# Reshaping a minibinder against a cytochrome c domain-containing protein

The target is a bacterial cytochrome c domain-containing protein.

Target sequence: MHLKKNNFKKFALITFCLLLSACSSEPTQEITSGKQVYEARCSACHGSNLEGRVGPALDANSPAALMPDSYWIQTITMGKGSMPAQRLSDKEVKLVIEYIKSEY

Starting binder sequence: DVYRYMSPEQRRQFRMVMQMKREGIYEEMMPRFERFLENMIRRDPEAARRFMRRMMRDIREYERMGLSQEEAFMMFMAEQ

Co-folded model of the target and the binder:
């Protein structure tokens, strides 16, 4: 009786995994997120947790947190001082700003 | 005629600051800036002192160029 329940749970788990494999025709999980943009293009200078490194902090306690989206867009796309312009699409710029501010 | 004292980057920032001023952003920013500064004083009073000294120096310089206090403050913030 105990063996039948264990076999049923293992069989159900295997069947569930196989069904998930059949649905793997949806590769939309490659959608670039703001977090992915930040980690790829920003975190080396600004820190993995927005804490700052070579570049200034970008967290809720930073001066940048007080600035409007137009400031963020101009700074990212055109650069500022020693921060080079970032080659990002308009969509990527919006996503990374939304990600940074979501961490506040 | 403040533009003649500004670098190309400062002119871009000044144009953005003038837009922010027209949109009323300064009034929205000031209460948040006061809380930001209070929090900085609490966390690290020496860093807050350095920040405030730099801010007052830069604001004074922009005011000498002909900017209003509001414009000078927003230029300082844009440079941070």
């Amino acid at each position: 009786m105990h063996l039948k329940k264990n076999n049923f749970k293992k069989f159900a788990l295997i069947t569930f995994c196989l069904l998930l494999s059949a649905c793997s025709s949806e590769p939309t999980q490659e959608i670039t997120s703001g977090k992915q943009v930040y980690e790829a293009r920003c975190s080396a200078c600004h820190g993995s947790n927005l804490e700052g490194r070579v570049g200034p902090a970008l967290d809720a306690n930073s001066p940048a947190a007080l600035m409007p989206d137009s400031y963020w867009i101009q700074t990212i796309t055109m650069g500022k001082g020693s921060m080079p312009a970032q080659r990002l699409s308009d969509k990527e710029v919006k996503l990374v700003i939304e990600y940074i501010k979501s961490e506040y | 005629d403040v533009y003649r004292y500004m670098s190309p980057e400062q002119r871009r920032q000044f144009r953005m600051v003038m837009q922010m001023k027209r949109e009323g952003i300064y009034e929205e920013m000031m209460p948040r800036f006061e809380r930001f500064l209070e929090n900085m004083i609490r966390r690290d009073p020496e860093a807050a002192r350095r920040f405030m000294r730099r801010m007052m120096r830069d604001i004074r310089e922009y005011e000498r160029m002909g900017l209003s206090q509001e414009e000078a403050f927003m230029m300082f913030m844009a440079e941070q």

Nothing here rests on laboratory measurement: every structure and every outcome is a prediction.

## 1. Q80N

Q80N is predicted to be unfavorable for binding the target. The binder's terminal Q80 rests against target P63, whereas the shorter asparagine only grazes target Y71 and K80. The whole binder shifts: E9 and R12 lose their hold on target M78, K80 and G81, while M16, M20 and I25 gain contacts along target L66 to P68. The cost may come from this rearrangement. The starting design remains the reference, the best design so far, on which the next candidate is built.

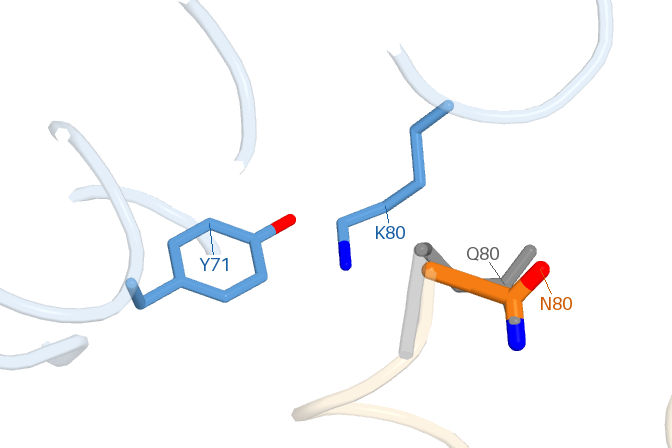
Q80N near target Y71 and K80, with the old binder laid onto the new pose, the old side chain gray, the new one orange and target residues blue. Here and below, any dashes link polar atoms that lie close in one sampled model; some don't hold up in repeat predictions, and the text doesn't count them.

## 2. E79I/Q80L

Next to the reference, the E79I/Q80L candidate is predicted to bind far worse. Beforehand, binder E79 brushes target K80 and binder Q80 lies against target P63. With both polar side chains made hydrophobic, the binder cannot be placed reliably on the target. Neither replacement can be blamed alone, and both are dropped.

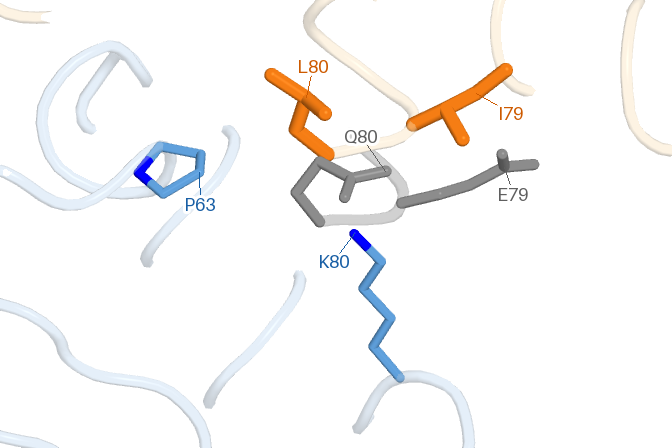
E79I/Q80L with target P63 and K80.

## 3. A78L

With A78L, the modelled association with the target seems to deteriorate. Binder A78, in helix 4, sits against target Y71 and hydrogen-bonds through its backbone to target Y71 and K80. Leucine still meets the ring and keeps the K80 bond, but the bond to Y71 disappears, perhaps because the larger side chain hinders a close approach. A new contact between binder M16 and target S70 does not compensate, and alanine stays.

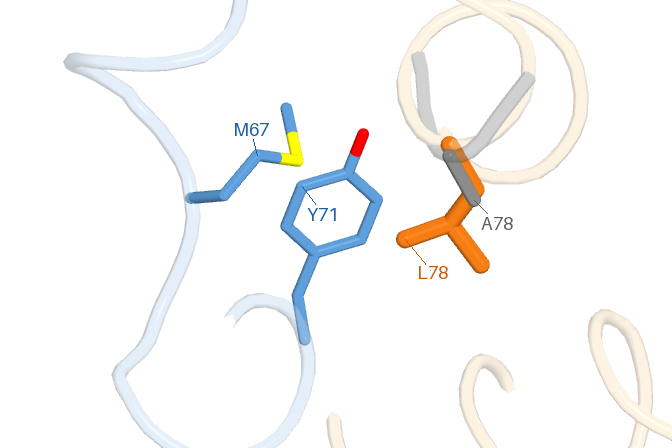
A78L beside target M67 and Y71.

## 4. E79M

When E79M is applied, binding is expected to strengthen. At this helix 4 position, glutamate and methionine alike only skim target K80, so the local contacts do not explain the gain. Elsewhere, binder Q13 acquires a hydrogen bond to target Q74, which may contribute. This candidate becomes the reference.

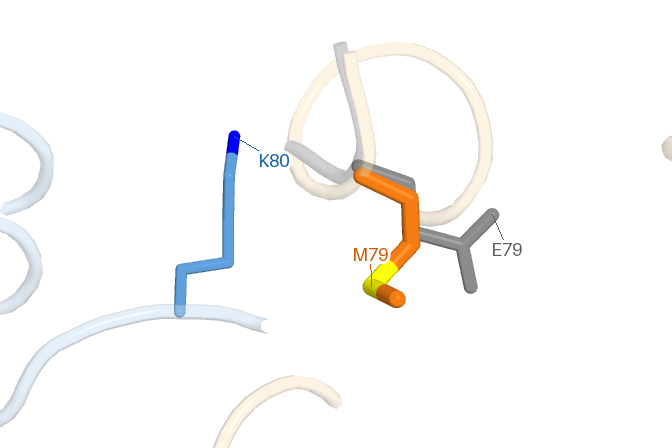
E79M next to target K80.

## 5. E9L/F36G

After E9L/F36G, the predicted affinity is far lower. In helix 1, binder E9 gives up a hydrogen bond to the backbone of target G81, and leucine leans on target K80 instead. In helix 2, binder F36 covers target N61, S62, P63 and L66, while glycine hardly reaches N61. Binder R43 also loses its packing against N61, although binder M29 gains contact with L66.

Removing a broad aromatic surface, and putting flexible glycine in a helix, looks like the larger cost, but the pair does not isolate it. Neither replacement is kept.

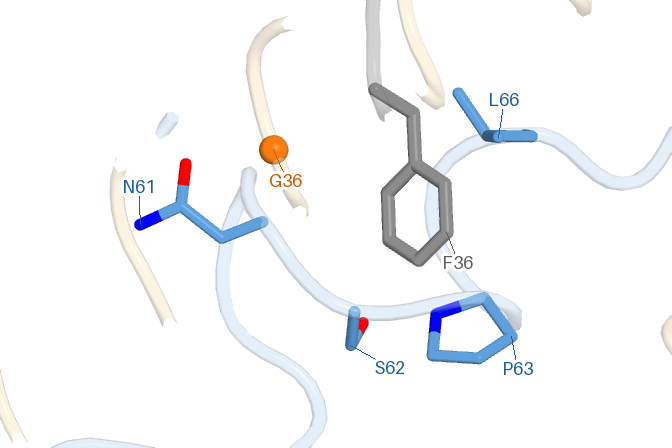
F36G facing target N61, S62, P63 and L66.

## 6. M16L

Here is the prediction for M16L: binding is up. Binder M16, in helix 1, lies against target Y71 and Q74. Leucine preserves those contacts and adds target S70. Its branched end plausibly fits this patch of target helix more snugly, and it has less flexibility to lose on binding. M16L joins E79M in the reference.

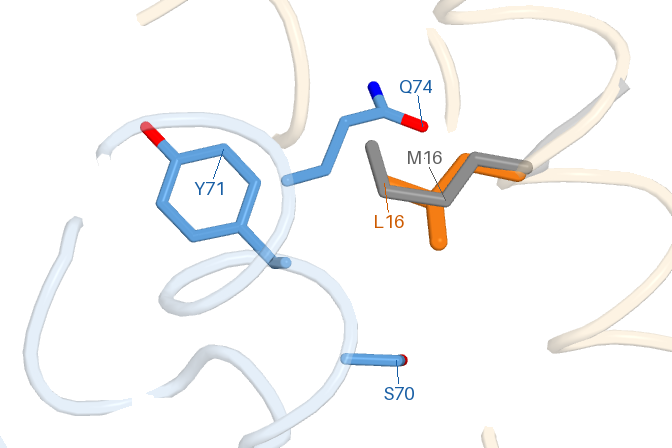
M16L against target S70, Y71 and Q74.

## 7. M20V/R43T

M20V/R43T is computed to be strongly unfavorable for binding. Binder M20, in helix 1, spans target M67 and P68, but valine reaches only P68. Binder R43, in helix 2, lies along target N61 and hydrogen-bonds to it, whereas threonine makes no lasting contact. Both replacements shorten a long side chain, so lost reach is a reasonable explanation, though their shares are unknown. The reference is unchanged.

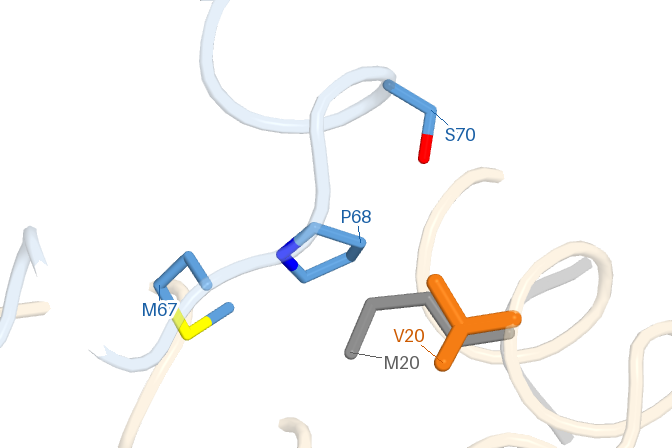
M20V with target M67, P68 and S70.

## 8. F33A

Compared with the reference, the F33A candidate is expected to bind much worse. The ring of binder F33, in helix 2, presses on target L66, which alanine can scarcely reach. Other contacts also move: binder E9 and Q80 lose interactions with target K80, binder M77 leaves target M67, and Q80 picks up target P63. The likeliest cause is the loss of hydrophobic cover over L66, and F33 is retained.

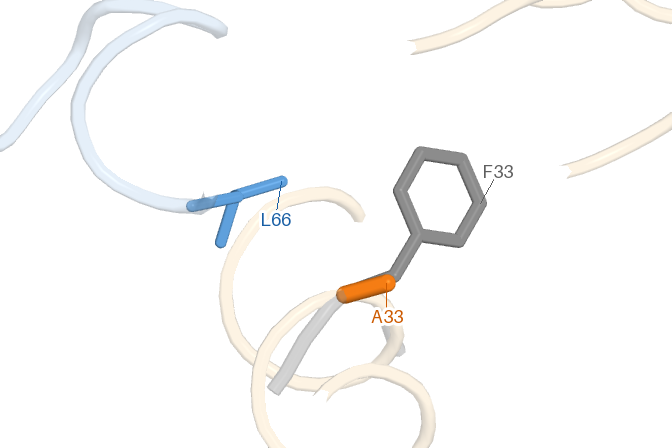
F33A opposite target L66.

## 9. V17A

With V17A, the predicted association seems to hold. Neither valine nor alanine at this helix 1 position keeps in contact with the target, which probably explains the tolerance. Binder E9 stops packing against target K80, binder A78 loses its backbone bond to that lysine, and binder M77 leaves target P63, so some modelled contacts can lapse without an evident cost. With no gain, the replacement is not carried forward.

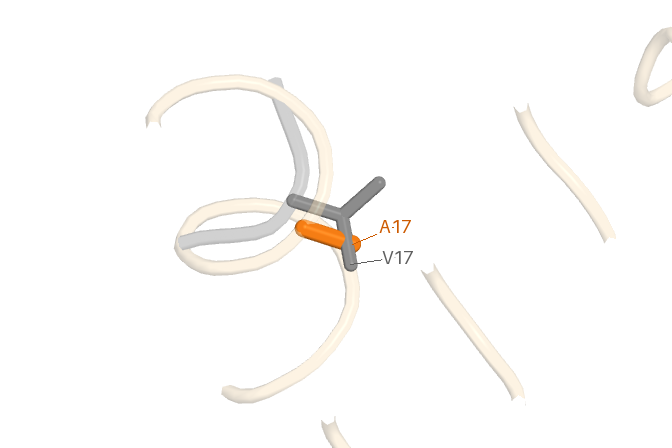
V17A, with no target residue close enough to be drawn.

## 10. L16H

When L16H is applied, binding is predicted to weaken sharply. Binder L16 fits against target S70, Y71 and Q74, but with histidine no dependable bound arrangement emerges. A rigid, polar ring probably suits this site poorly, since it needs hydrogen-bond partners that leucine and methionine can do without. Leucine stays.

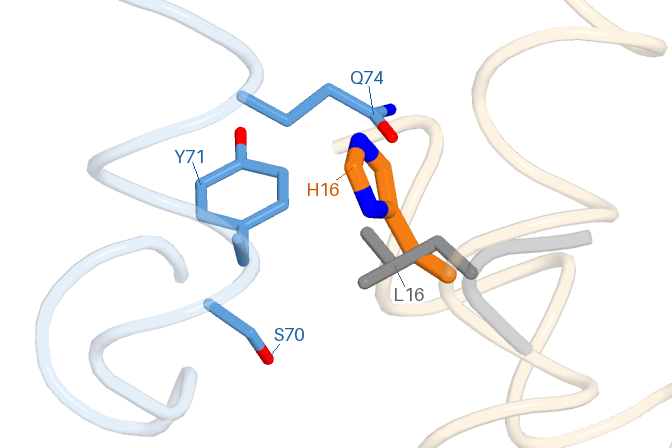
L16H laid onto the earlier design's pose, with target S70, Y71 and Q74.

## 11. M20I

After M20I, the computed affinity is lower. Like valine before it, isoleucine keeps the binder's contact with target P68 and loses target M67, and this time no second replacement clouds the result. Hydrophobicity alone appears insufficient: a side chain that branches next to the backbone lacks methionine's reach and flexibility. The reference keeps M20.

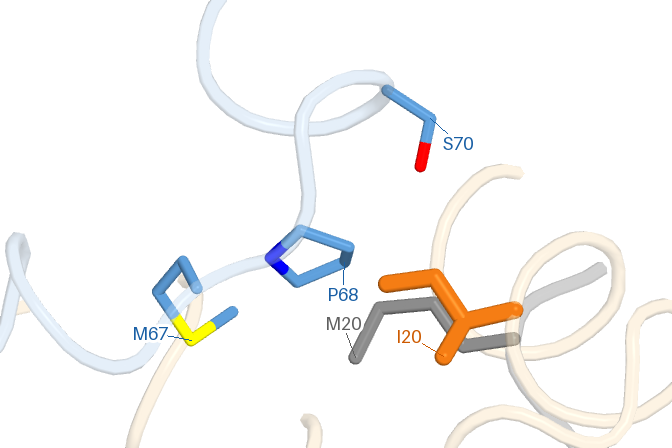
M20I near target M67, P68 and S70.

## 12. E9Q

The prediction for E9Q is that binding is flat. Binder E9 rests on target K80 and hydrogen-bonds to the backbone of target G81, while neutral glutamine only brushes them. The backbone bond from binder A78 to K80 also goes. This suggests that neither the negative charge nor these contacts contribute much. E9 remains in the reference.

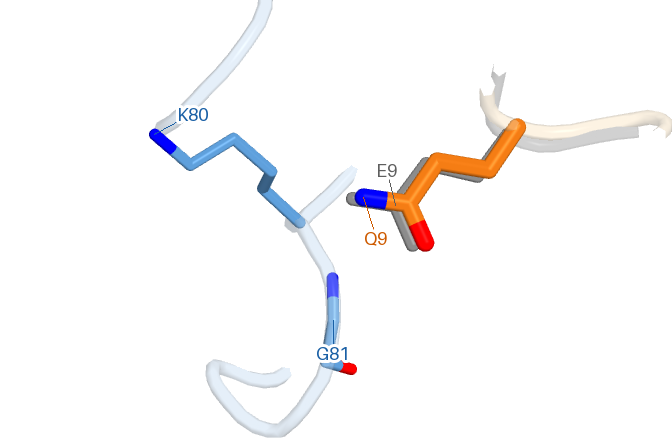
E9Q beside target K80 and G81.

## 13. F33V

F33V is modelled as highly unfavorable for binding. Valine is larger than the alanine tried earlier, yet it too makes only glancing contact with target L66. No other contact changes stand out, which strengthens the inference that the binder needs phenylalanine's bulk and reach here. The ring may also help support the binder's own fold. The candidate is set aside.

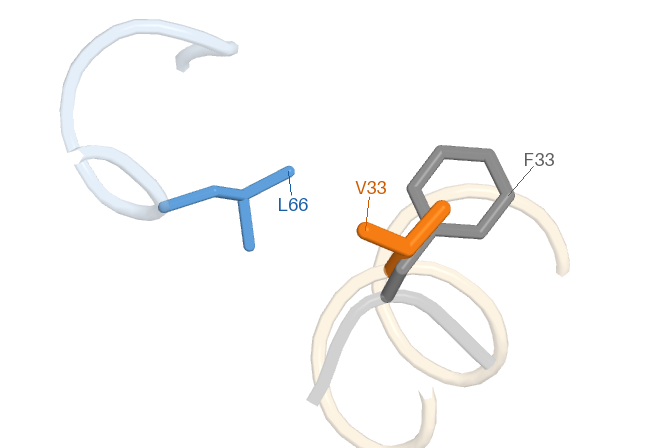
F33V opposite target L66.

## 14. M77Y

Next to the reference, the M77Y candidate is predicted to bind far worse. Binder M77, in helix 4, nestles among target P63, L66 and M67, all nonpolar. With tyrosine, the binder's position on the target becomes uncertain. A stiff ring tipped with a hydroxyl may be unable to fit where a flexible methionine does, so M77 stays.

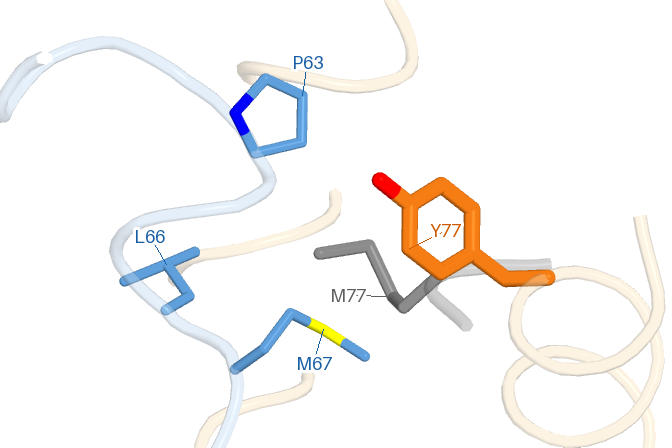
M77Y with target P63, L66 and M67.

## 15. L16F/R32F

With L16F/R32F, the modelled association seems to deteriorate severely. In the reference, binder L16 meets target S70, Y71 and Q74. Binder R32, in helix 2, lies on target L66 and hydrogen-bonds to the backbone of target A65 and L66. The candidate yields no trustworthy complex. Phenylalanine could crowd position 16, and it cannot supply arginine's side-chain hydrogen bonds at position 32. Either or both could be responsible, and neither is kept.

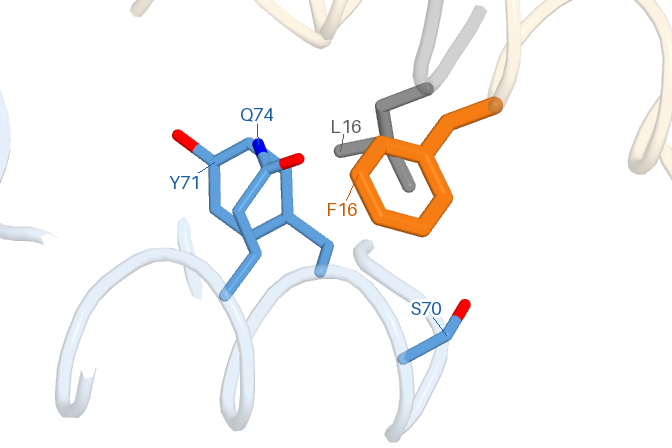
L16F with target S70, Y71 and Q74.

## 16. A78V

When A78V is applied, binding is expected to persist about unchanged. Valine keeps the binder's backbone hydrogen bond to target K80 and adds packing against target M67 and Y71, while binder M20 loses touch with M67. The gains and the loss may cancel. Taken with A78L, this suggests limited room for a larger side chain, although the two were tried on different references. Alanine is retained.

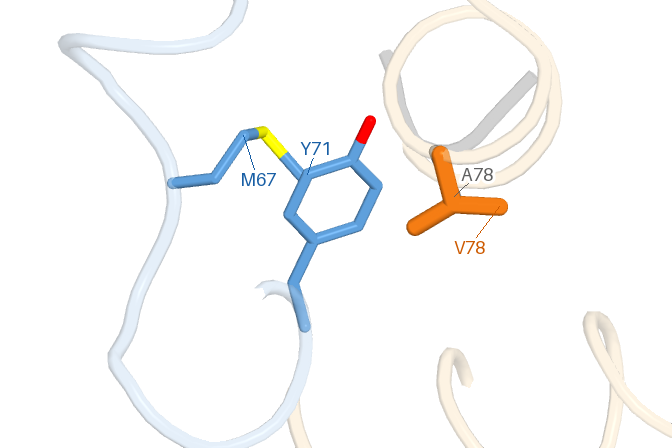
A78V beside target M67 and Y71.

## 17. Q19N

After Q19N, the predicted affinity is about the same. Binder Q19, in helix 1, just grazes target S70, and the shorter asparagine has no persistent partner on the target. So marginal a contact probably offers little to lose. The reference does not change.

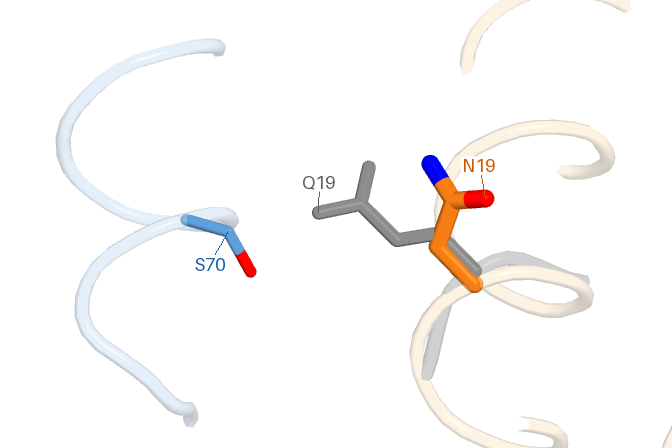
Q19N near target S70.

## 18. Q13M

For Q13M, predicted binding is essentially flat. In helix 1, binder Q13 trades its hydrogen bond to target Q74 for methionine's packing against target Y71 and K80. Binder A78 also gains contact with Y71, while binder R43 loses its hydrogen bond to target N61. The added packing apparently balances the lost polar interactions, and Q13 stays.

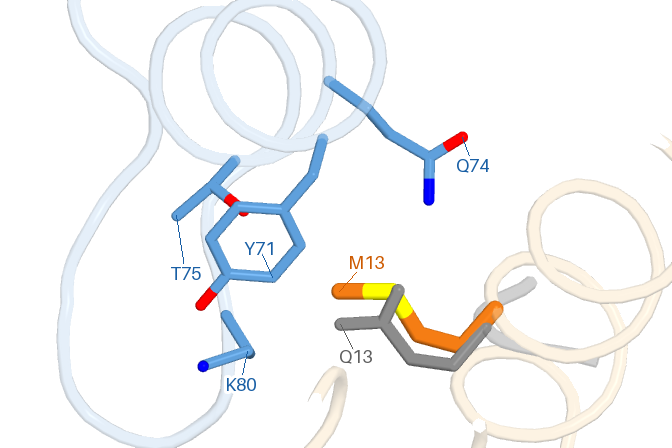
Q13M with target Y71, Q74, T75 and K80.

## 19. R12Q/F14Y

R12Q/F14Y is predicted to be favorable for binding. Both positions lie in binder helix 1. R12 rests on target M78, and glutamine keeps that contact while also meeting target Q74 and hydrogen-bonding to the backbone of target G79. Position 14 has no sustained target contact with either ring. Elsewhere, binder M79 gains a backbone hydrogen bond to target K80, binder Q80 settles on target P63, and binder E9 stops packing against K80.

The new contacts make glutamine the more plausible contributor, but neither replacement is tried alone. Both are carried forward.

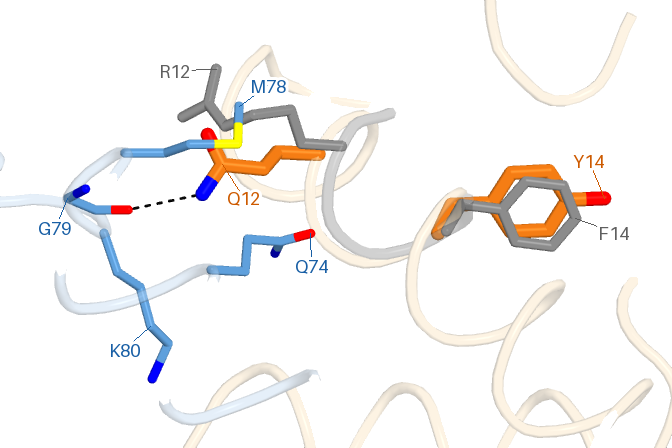
R12Q/F14Y with target Q74, M78, G79 and K80.

## The final design and what the target favors

The best design overall carries R12Q/F14Y/M16L/E79M. It is predicted to bind far better than the starting design, and its interface is modelled with confidence.

Final binder sequence: DVYRYMSPEQRQQYRLVMQMKREGIYEEMMPRFERFLENMIRRDPEAARRFMRRMMRDIREYERMGLSQEEAFMMFMAMQ

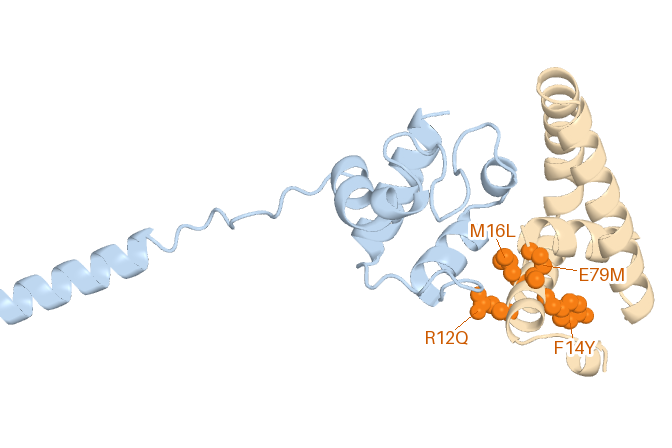
The whole final complex, with the target pale blue, the binder pale orange and the side chains that differ from the start as orange spheres.

The predictions favor a binder that covers the target's nonpolar P63, L66, M67 and P68 with well-fitted hydrophobic side chains. On the binder, that means phenylalanine at 33 and probably at 36, and flexible methionine at 20 and 77, with I25 and M29 completing the surface. Against target S70, Y71 and Q74, leucine is the best of the residues tried at binder position 16.

Around this center, the favored design uses polar side chains that can reach hydrogen-bond partners. Binder Q12 meets the backbone of target G79, binder R32 the backbone of target A65 and L66, and binder R43 meets target N61, though none of these is tested in isolation. The predictions also prefer methionine to glutamate at binder position 79, and a small residue, alanine or valine, at 78. Binder positions 9, 13, 17 and 19 tolerate the single replacements tried.

The changes to avoid in the binder are shrinking F33, branching next to the backbone at 20, histidine at 16, tyrosine at 77, leucine at 78 and shortening Q80. The paired replacements add a less certain warning against phenylalanine at 16 and against giving up R32, F36 or R43.